A surface that mixes greasy side chains, exposed backbone and charges of both signs poses an awkward problem: a partner must cover the nonpolar patches while compensating every polar group it takes away from water. The target here, an Mth938-like domain-containing protein from Pseudomonadota, offers such a surface across helices, strands and loops. The binder is a nanobody. All structures and binding effects described here come from computation, not from experiment.

Target sequence: MKFSEEGKNTEQRIQAYGEDWVRINNQQLNQACIVSHNQLLTDWKVTHFSQLEPVQLKTLLDCDADVFIIGTGKKQQLPSPTIHRALIEQGKGFEIMTTAAACRTYNVLLGEGRKVACALFFDTGLVA

Starting nanobody: EVQLVESGGGLVQAGGSLRLSCVASGITVGSNQFAWYRQPPGNERDWVATISLVDKEYADSVKGRFTVSRDNAKNTLYLQMNSLEPEDTATYYCWDYYNAIWGQGTLVTVSS

A model of the two together, with the target as the first chain:
Amino acid sequence: MKFSEEGKNTEQRIQAYGEDWVRINNQQLNQACIVSHNQLLTDWKVTHFSQLEPVQLKTLLDCDADVFIIGTGKKQQLPSPTIHRALIEQGKGFEIMTTAAACRTYNVLLGEGRKVACALFFDTGLVA
Amino acid sequence: EVQLVESGGGLVQAGGSLRLSCVASGITVGSNQFAWYRQPPGNERDWVATISLVDKEYADSVKGRFTVSRDNAKNTLYLQMNSLEPEDTATYYCWDYYNAIWGQGTLVTVSS
């Protein structure tokens, strides 16, 4: 099986984004996902940032990265004390921002050769 | 110990300007992510602006009128508020994402 070799050599850049969507690997996504230089996870079992628990956060923190970015949706959101504790205990840098800013920040850091992993949340299903 | 102290609030007429300051101690403002939040009377805290290592962001309601900045030499964050409206009336807080701490807040009242 040789299909994955090209995927291994391709950076996982965010190709385009809007308020409630992102395009990665020619896929338009509007549900929570994790992207890093070598993987894209689209079946992450959490819908919104406010529902994030340490067990789901571990999926992000286990990525091969030196800095973690979390996009909380259209609005900036505060982490729960439990999520904040988990982020601090990893000992690596993290930033929490809107999903649009997370997309920009991820691409900048990736382009600088940084090992970055980024969780992107969307407002899909929320009442505006 | 880490502390954030806001100042610069007050009474201002609609259309006016104010600059808020958030002086940090025990932490360096140039290396961390910070935000401004506000709490209108009788309401929950709302996000206003964030300054991070790479980017600055603003809530839609303040975009184009408010500017966040920092002065590393004075270890101070600023929120420049222009074209103030009565709906901007609130207690304004600075927030340190890394340490999860708030300042005590500074009250801004915008009269019509």

Residues are numbered sequentially along each chain, not by an antibody scheme. The nanobody's CDR1 loop meets the target strand carrying Glu95 and Ile96. CDR2 reaches from that strand to the helix bearing Arg104, while CDR3 and nearby framework residues face the target's Gln76, Leu78, His84, Ile88 and Phe94. Every substitution is in the nanobody, and each mutant is compared with the baseline, the best design up to that point.

## Positions 31 and 99

The mutant p.Ser31Leu + p.Asn99Ser alters two peripheral residues. Ser31 in CDR1 has no steady contact with the target, and Asn99 in CDR3 only grazes the target's His84. The predicted interaction suffers, and the starting design remains the baseline. No reliable bound arrangement emerges. The sparse original contacts do not explain the loss, and neither substitution can be blamed alone.

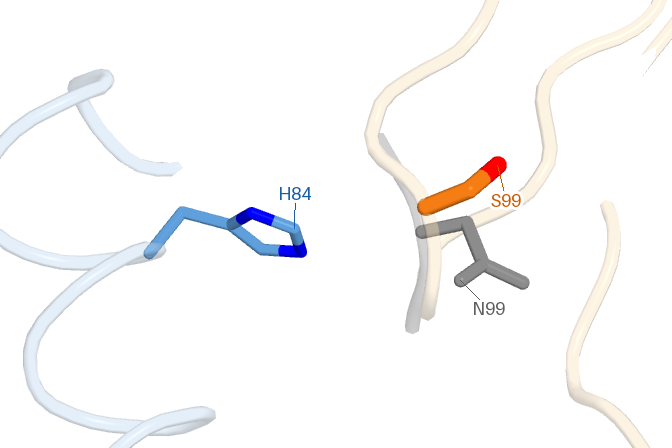
The p.Asn99Ser substitution beside target His84, with the old side chain in gray, the new one in orange and target residues in blue. Each close-up shows one of several predicted models, with close polar atoms joined by dashes; the text counts only contacts that most of the models share.

## Glutamate at 33

Gln33 in CDR1, replaced in p.Gln33Glu, rests against the target's Glu95 and hydrogen-bonds to the backbone of Ile96. For this binder, the substitution is predicted to hinder binding, and it is dropped. The mutant has no dependable pose. Glutamate keeps glutamine's shape but loses its hydrogen-bond donor and brings a negative charge near Glu95, either of which could be costly.

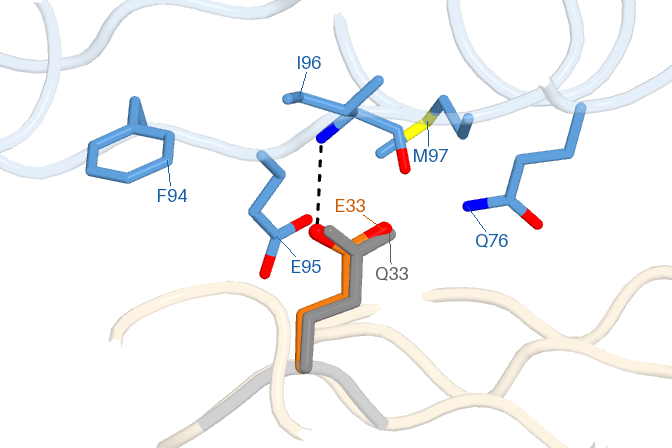
Close-up of p.Gln33Glu with target Phe94, Glu95, Ile96 and Met97.

## Leucine at 99

With p.Asn99Leu, the asparagine that brushes the target's His84 becomes nonpolar. The variant is expected to bind on par with the baseline, which stays unchanged. Leucine likewise only skims His84, although the nanobody's Tyr97 gains contact with target Leu78. Position 99 seems too marginal for added hydrophobicity to pay.

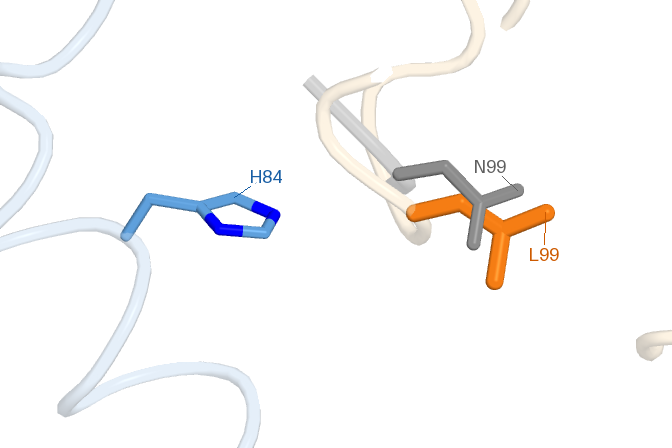
Close-up of p.Asn99Leu with target His84.

## Arginine at 53

Leu53 in CDR2 lies against the target's Glu95 and hydrogen-bonds to it through its own backbone. It would seem that p.Leu53Arg leaves predicted affinity much higher, and this mutant becomes the baseline.

Arginine keeps both contacts and adds a salt bridge to Glu95. Its aliphatic stem can pack much as leucine does while its tip pairs with the carboxylate, which probably explains the gain despite the like charge of target Arg114 nearby. CDR3 also adjusts: Trp95 gains contact with the target's His84, while Tyr98 loses its backbone hydrogen bond to His84 and its packing against Ile88.

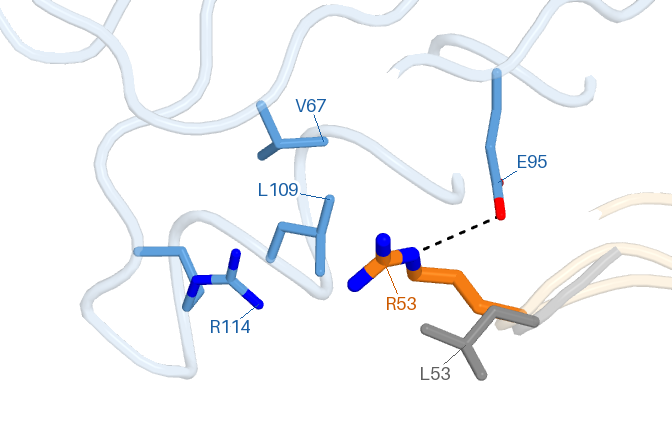
Close-up of p.Leu53Arg with target Val67, Glu95, Leu109 and Arg114.

## Positions 33 and 53

The pair p.Gln33Met + p.Arg53Tyr replaces both residues that press on the target's Glu95: the glutamine that bonds to the Ile96 backbone and the arginine that forms the salt bridge. The modelled interaction suffers severely, so the baseline stands. No trustworthy complex is obtained. Methionine cannot reproduce the amide's hydrogen bonding and tyrosine has no positive charge, but their shares of the loss cannot be separated.

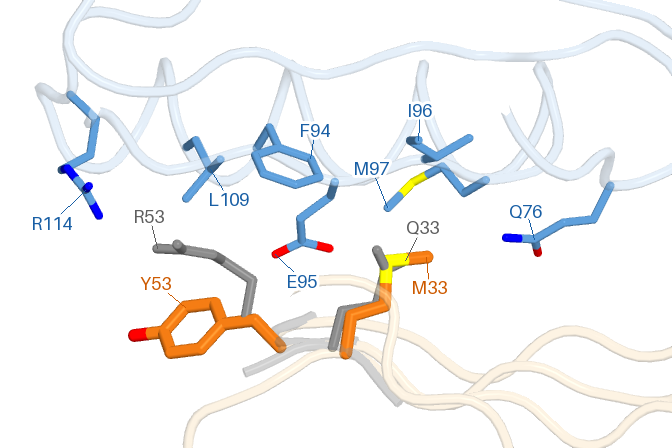
Close-up of p.Gln33Met + p.Arg53Tyr with target Glu95, Ile96, Leu109 and Arg114.

## Positions 53 and 99

In p.Arg53Lys + p.Asn99Tyr, another cation replaces the arginine paired with target Glu95, and an aromatic ring replaces an asparagine that now lightly touches target Ile88. The combination is predicted to hinder binding greatly and is discarded. Its placement on the target is uncertain. Lysine may be a poor stand-in for the broad guanidinium group, or tyrosine may be too bulky at 99; this mutant cannot distinguish the two.

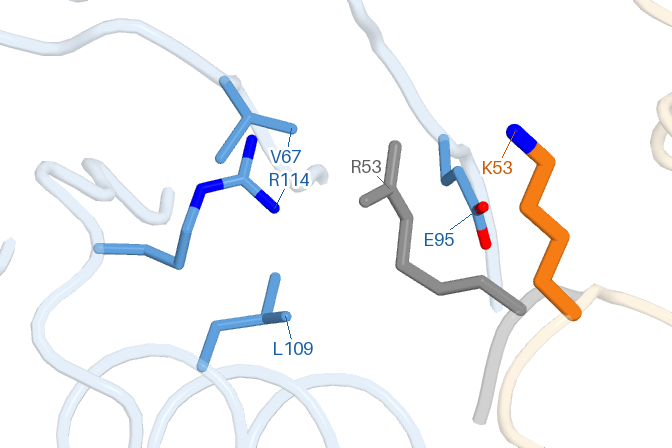
Close-up of p.Arg53Lys with target Val67, Glu95, Leu109 and Arg114.

## Aspartate at 98

The substitution p.Tyr98Asp removes a CDR3 ring that lies against the target's Phe94. This variant is predicted to bind more weakly than the baseline, and it is not kept. Aspartate makes only glancing contact with Ile88 and Phe94. The nanobody's Tyr97 gains packing on target Gln76 and Leu78, but Gln33 loses its packing on Glu95, and Arg53 its backbone hydrogen bond there. A short anion seems ill suited to this largely nonpolar spot, with effects that spread across the interface.

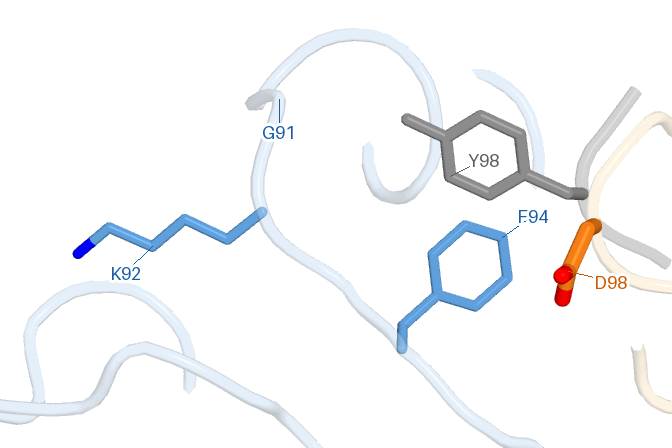
Close-up of p.Tyr98Asp with target Gly91, Lys92 and Phe94.

## Tyrosine at 33

In p.Gln33Tyr, a phenol replaces the amide that sits by target Glu95 and bonds to the Ile96 backbone. Predicted affinity ends up far lower, and the baseline is retained. The mutant finds no convincing pose. Tyrosine can form hydrogen bonds, but its rigid ring probably cannot put the hydroxyl where the amide was.

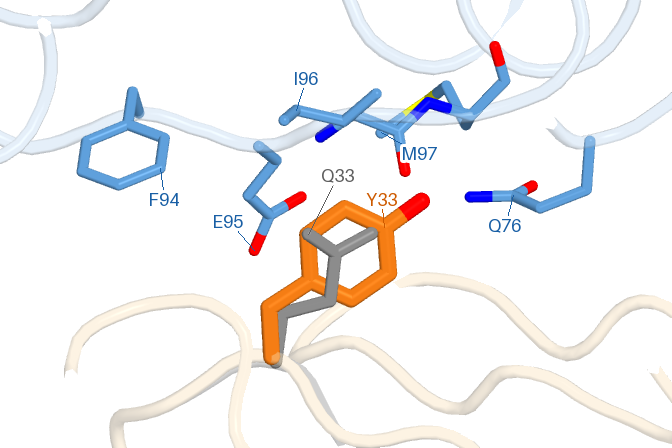
The p.Gln33Tyr variant laid onto the earlier design's pose, with target Phe94, Glu95, Ile96 and Met97.

## Alanine at 33

The substitution p.Gln33Ala trims the same glutamine, with its contacts to target Glu95 and Ile96, to a methyl group. The computed interaction suffers heavily, and glutamine stays. Again the binding mode is unresolved. Since alanine adds neither bulk nor charge, the likeliest common thread at this position is the loss of the amide and its bond to the target backbone.

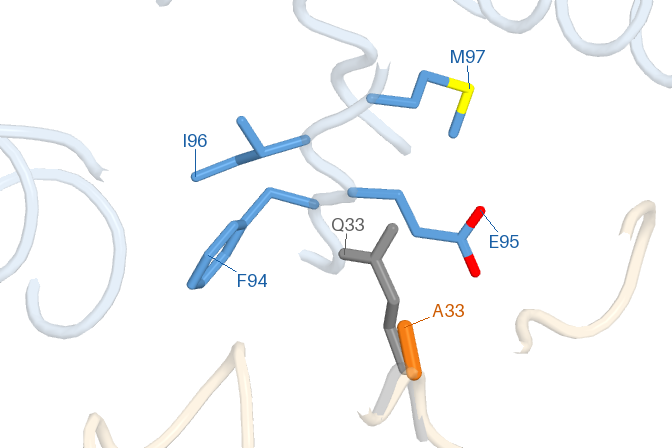
The p.Gln33Ala variant laid onto the earlier design's pose, with target Phe94, Glu95, Ile96 and Met97.

## Serine at 57

Glu57 in CDR2 hydrogen-bonds to both the side chain and the backbone of target Thr98, and packs against Thr98 and Ala101. For this binder, p.Glu57Ser is roughly binding-neutral in the prediction, and the baseline is unchanged. Serine has only faint contact with Thr98, Ala101 and Arg104. Meanwhile the nanobody's Arg53 gives up its salt bridge and backbone hydrogen bond to Glu95 and pairs with target Glu112. The new pairing may offset the losses, though the contacts do not settle this.

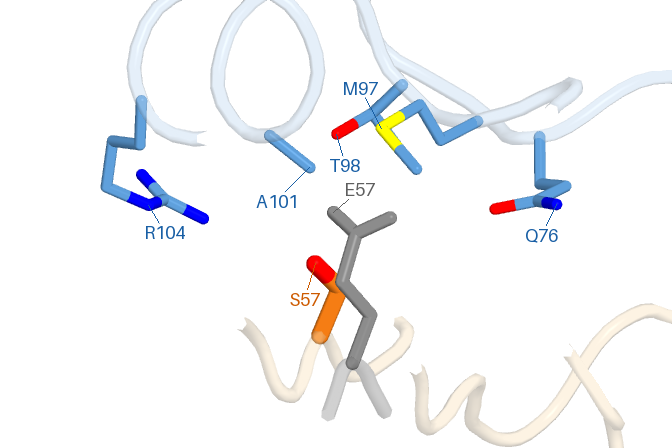
Close-up of p.Glu57Ser with target Thr98, Ala101 and Arg104.

## Glutamine at 100

Ala100 in CDR3 sits against the target's His84, and p.Ala100Gln lengthens it. The variant is expected to bind much more weakly than the baseline and is set aside.

Glutamine keeps the packing and even adds a hydrogen bond to His84, but its neighbors rearrange. Tyr98 regains its contacts with target His84 and Ile88, and Tyr97 packs on Gln76. However, Trp95 leaves His84, and Tyr97 loses both its backbone bond to His84 and its packing on Ile96. One new hydrogen bond apparently does not repay the disturbance to the loop.

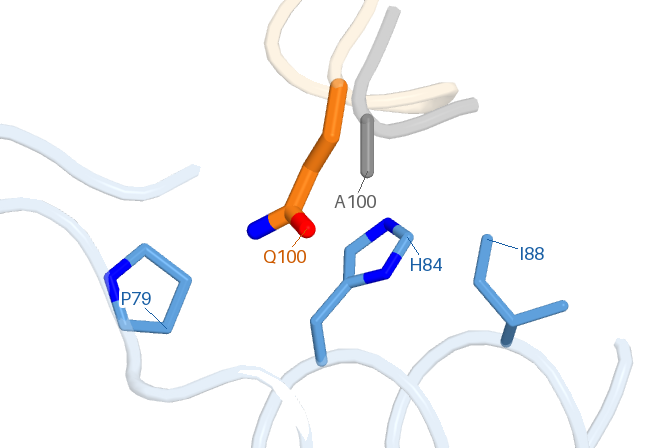
Close-up of p.Ala100Gln with target Pro79, His84 and Ile88.

## Valine at 100

The substitution p.Ala100Val adds two methyl groups to the alanine touching target His84. It appears to leave predicted affinity lower, so alanine remains. Valine still packs on His84, and the nanobody's Trp47 and Thr50 gain hydrogen bonds to target Gln76. These contacts do not account for the decline, but both replacements at 100 are consistent with a preference for a small residue.

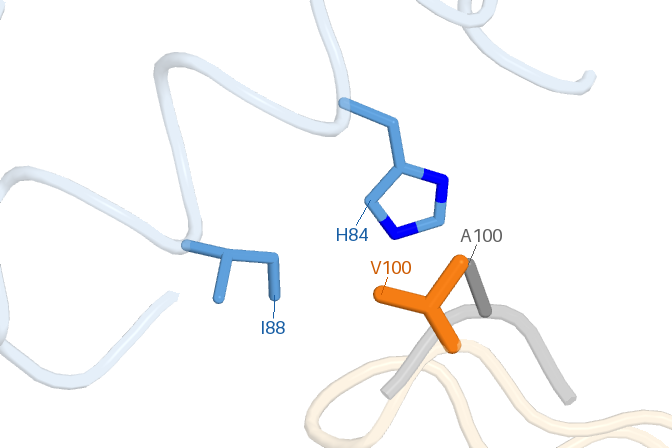
Close-up of p.Ala100Val with target His84 and Ile88.

## Positions 52 and 55

The mutant p.Ser52Gly + p.Asp55Glu changes two CDR2 residues. Ser52 skims the target's Glu95 and Met97, while Asp55 forms a salt bridge with Arg104. The predicted interaction benefits, and both substitutions enter the baseline.

Gly52 makes only slight contact with Glu95. Glu55 preserves the salt bridge and now also packs against Ala101 and Arg104. Its extra methylene may let it lie along the helix, and glycine may ease the loop's turn, but neither is tested alone.

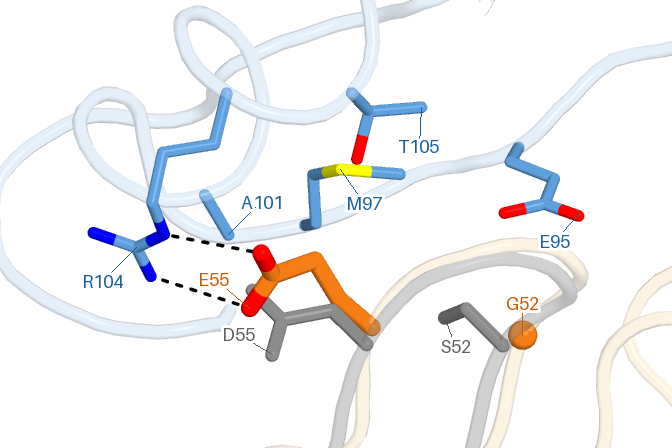
Close-up of p.Ser52Gly + p.Asp55Glu with target Glu95, Met97, Ala101 and Arg104.

## Serine at 50

Thr50 in CDR2 has only a fleeting contact with target Gln76, and p.Thr50Ser removes its methyl group. The substitution is computed to be about neutral for binding and is not adopted. Serine touches Gln76 just as lightly, suggesting that the methyl contributes little.

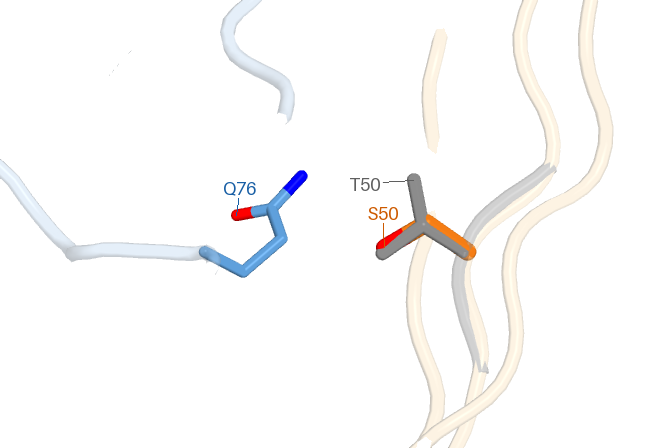
Close-up of p.Thr50Ser with target Gln76.

## Leucine at 57

With p.Glu57Leu, a hydrocarbon replaces the glutamate that hydrogen-bonds to target Thr98 and packs on Thr98 and Ala101. The variant is predicted to show weaker binding than the baseline, which is kept. Leucine retains only the packing on Ala101, and the nanobody's Glu55 loses its own contact with that residue. Because serine is tolerated in an earlier baseline, lost hydrogen bonds are probably not the whole reason. A branched, nonpolar group may also crowd Glu55 or shield Thr98 from water.

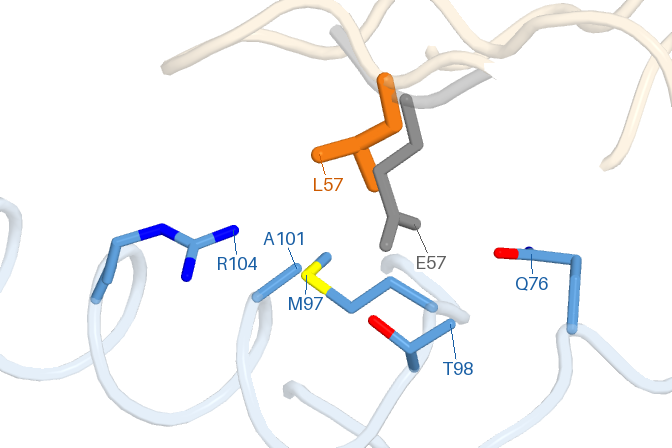
Close-up of p.Glu57Leu with target Thr98, Ala101 and Arg104.

## Arginine at 98

In p.Tyr98Arg, a long cation replaces the ring resting on target Phe94. It would seem that the change leaves predicted affinity higher, and the mutant becomes the baseline. Arginine gives up the Phe94 packing and hydrogen-bonds to the backbone of target Lys92. The ring is therefore not essential. A long hydrogen-bond donor can plausibly reach a loop carbonyl, something the short aspartate, an acceptor, cannot offer.

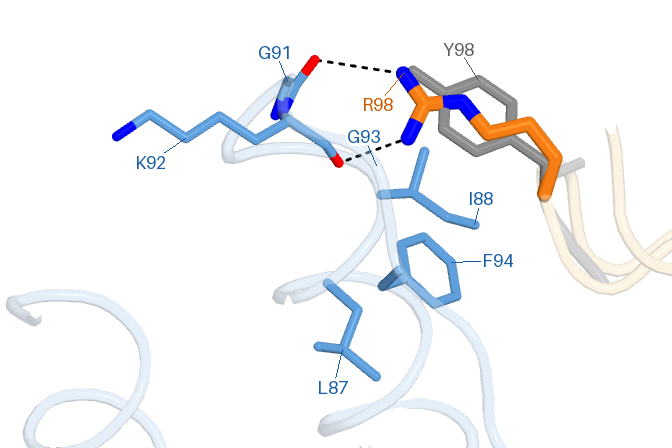
Close-up of p.Tyr98Arg with target Ile88, Gly91, Lys92 and Phe94.

## The resulting nanobody

The best design overall carries p.Ser52Gly + p.Leu53Arg + p.Asp55Glu + p.Tyr98Arg. Its interface is modelled with confidence, and its predicted binding is far stronger than that of the starting design.

Final nanobody: EVQLVESGGGLVQAGGSLRLSCVASGITVGSNQFAWYRQPPGNERDWVATIGRVEKEYADSVKGRFTVSRDNAKNTLYLQMNSLEPEDTATYYCWDYRNAIWGQGTLVTVSS

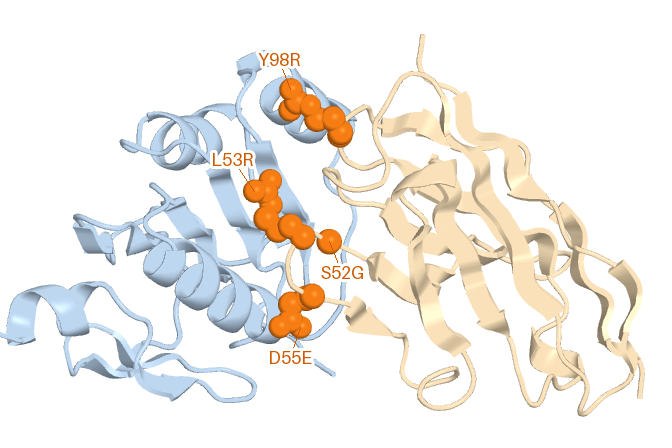
The whole final complex, with the target in pale blue, the nanobody in pale orange and the side chains that differ from the start as orange spheres.

## What the target asks of a binder

The predictions favor a binder anchored on the target's Glu95–Ile96 strand. Glutamine at binder position 33 bonds to the strand's backbone, and arginine at 53 pairs with Glu95 while packing on Leu109. On the CDR2 side, they favor glutamate at 55, tested together with glycine at 52, to meet target Arg104, and a polar residue at 57 beside Thr98. In CDR3, they favor arginine at 98 to reach the Lys92 backbone and alanine at 100 against His84.

Untested but persistent contacts complete the modelled interface: binder Val54 on target Thr105 and Val108, Tyr37 and Trp95 on Leu78, and Trp47 and Tyr97 at Gln76. Serine at 50 and leucine at 99 are tolerated without evident gain.

The predictions argue against replacing Gln33, enlarging Ala100, or placing aspartate at 98 or leucine at 57. Both mutants that replace Arg53 also fare badly, though each carries a second substitution. Throughout, the favored side chains are those whose length and polarity match a particular target group, and added bulk or an extra contact is no guarantee of stronger predicted binding.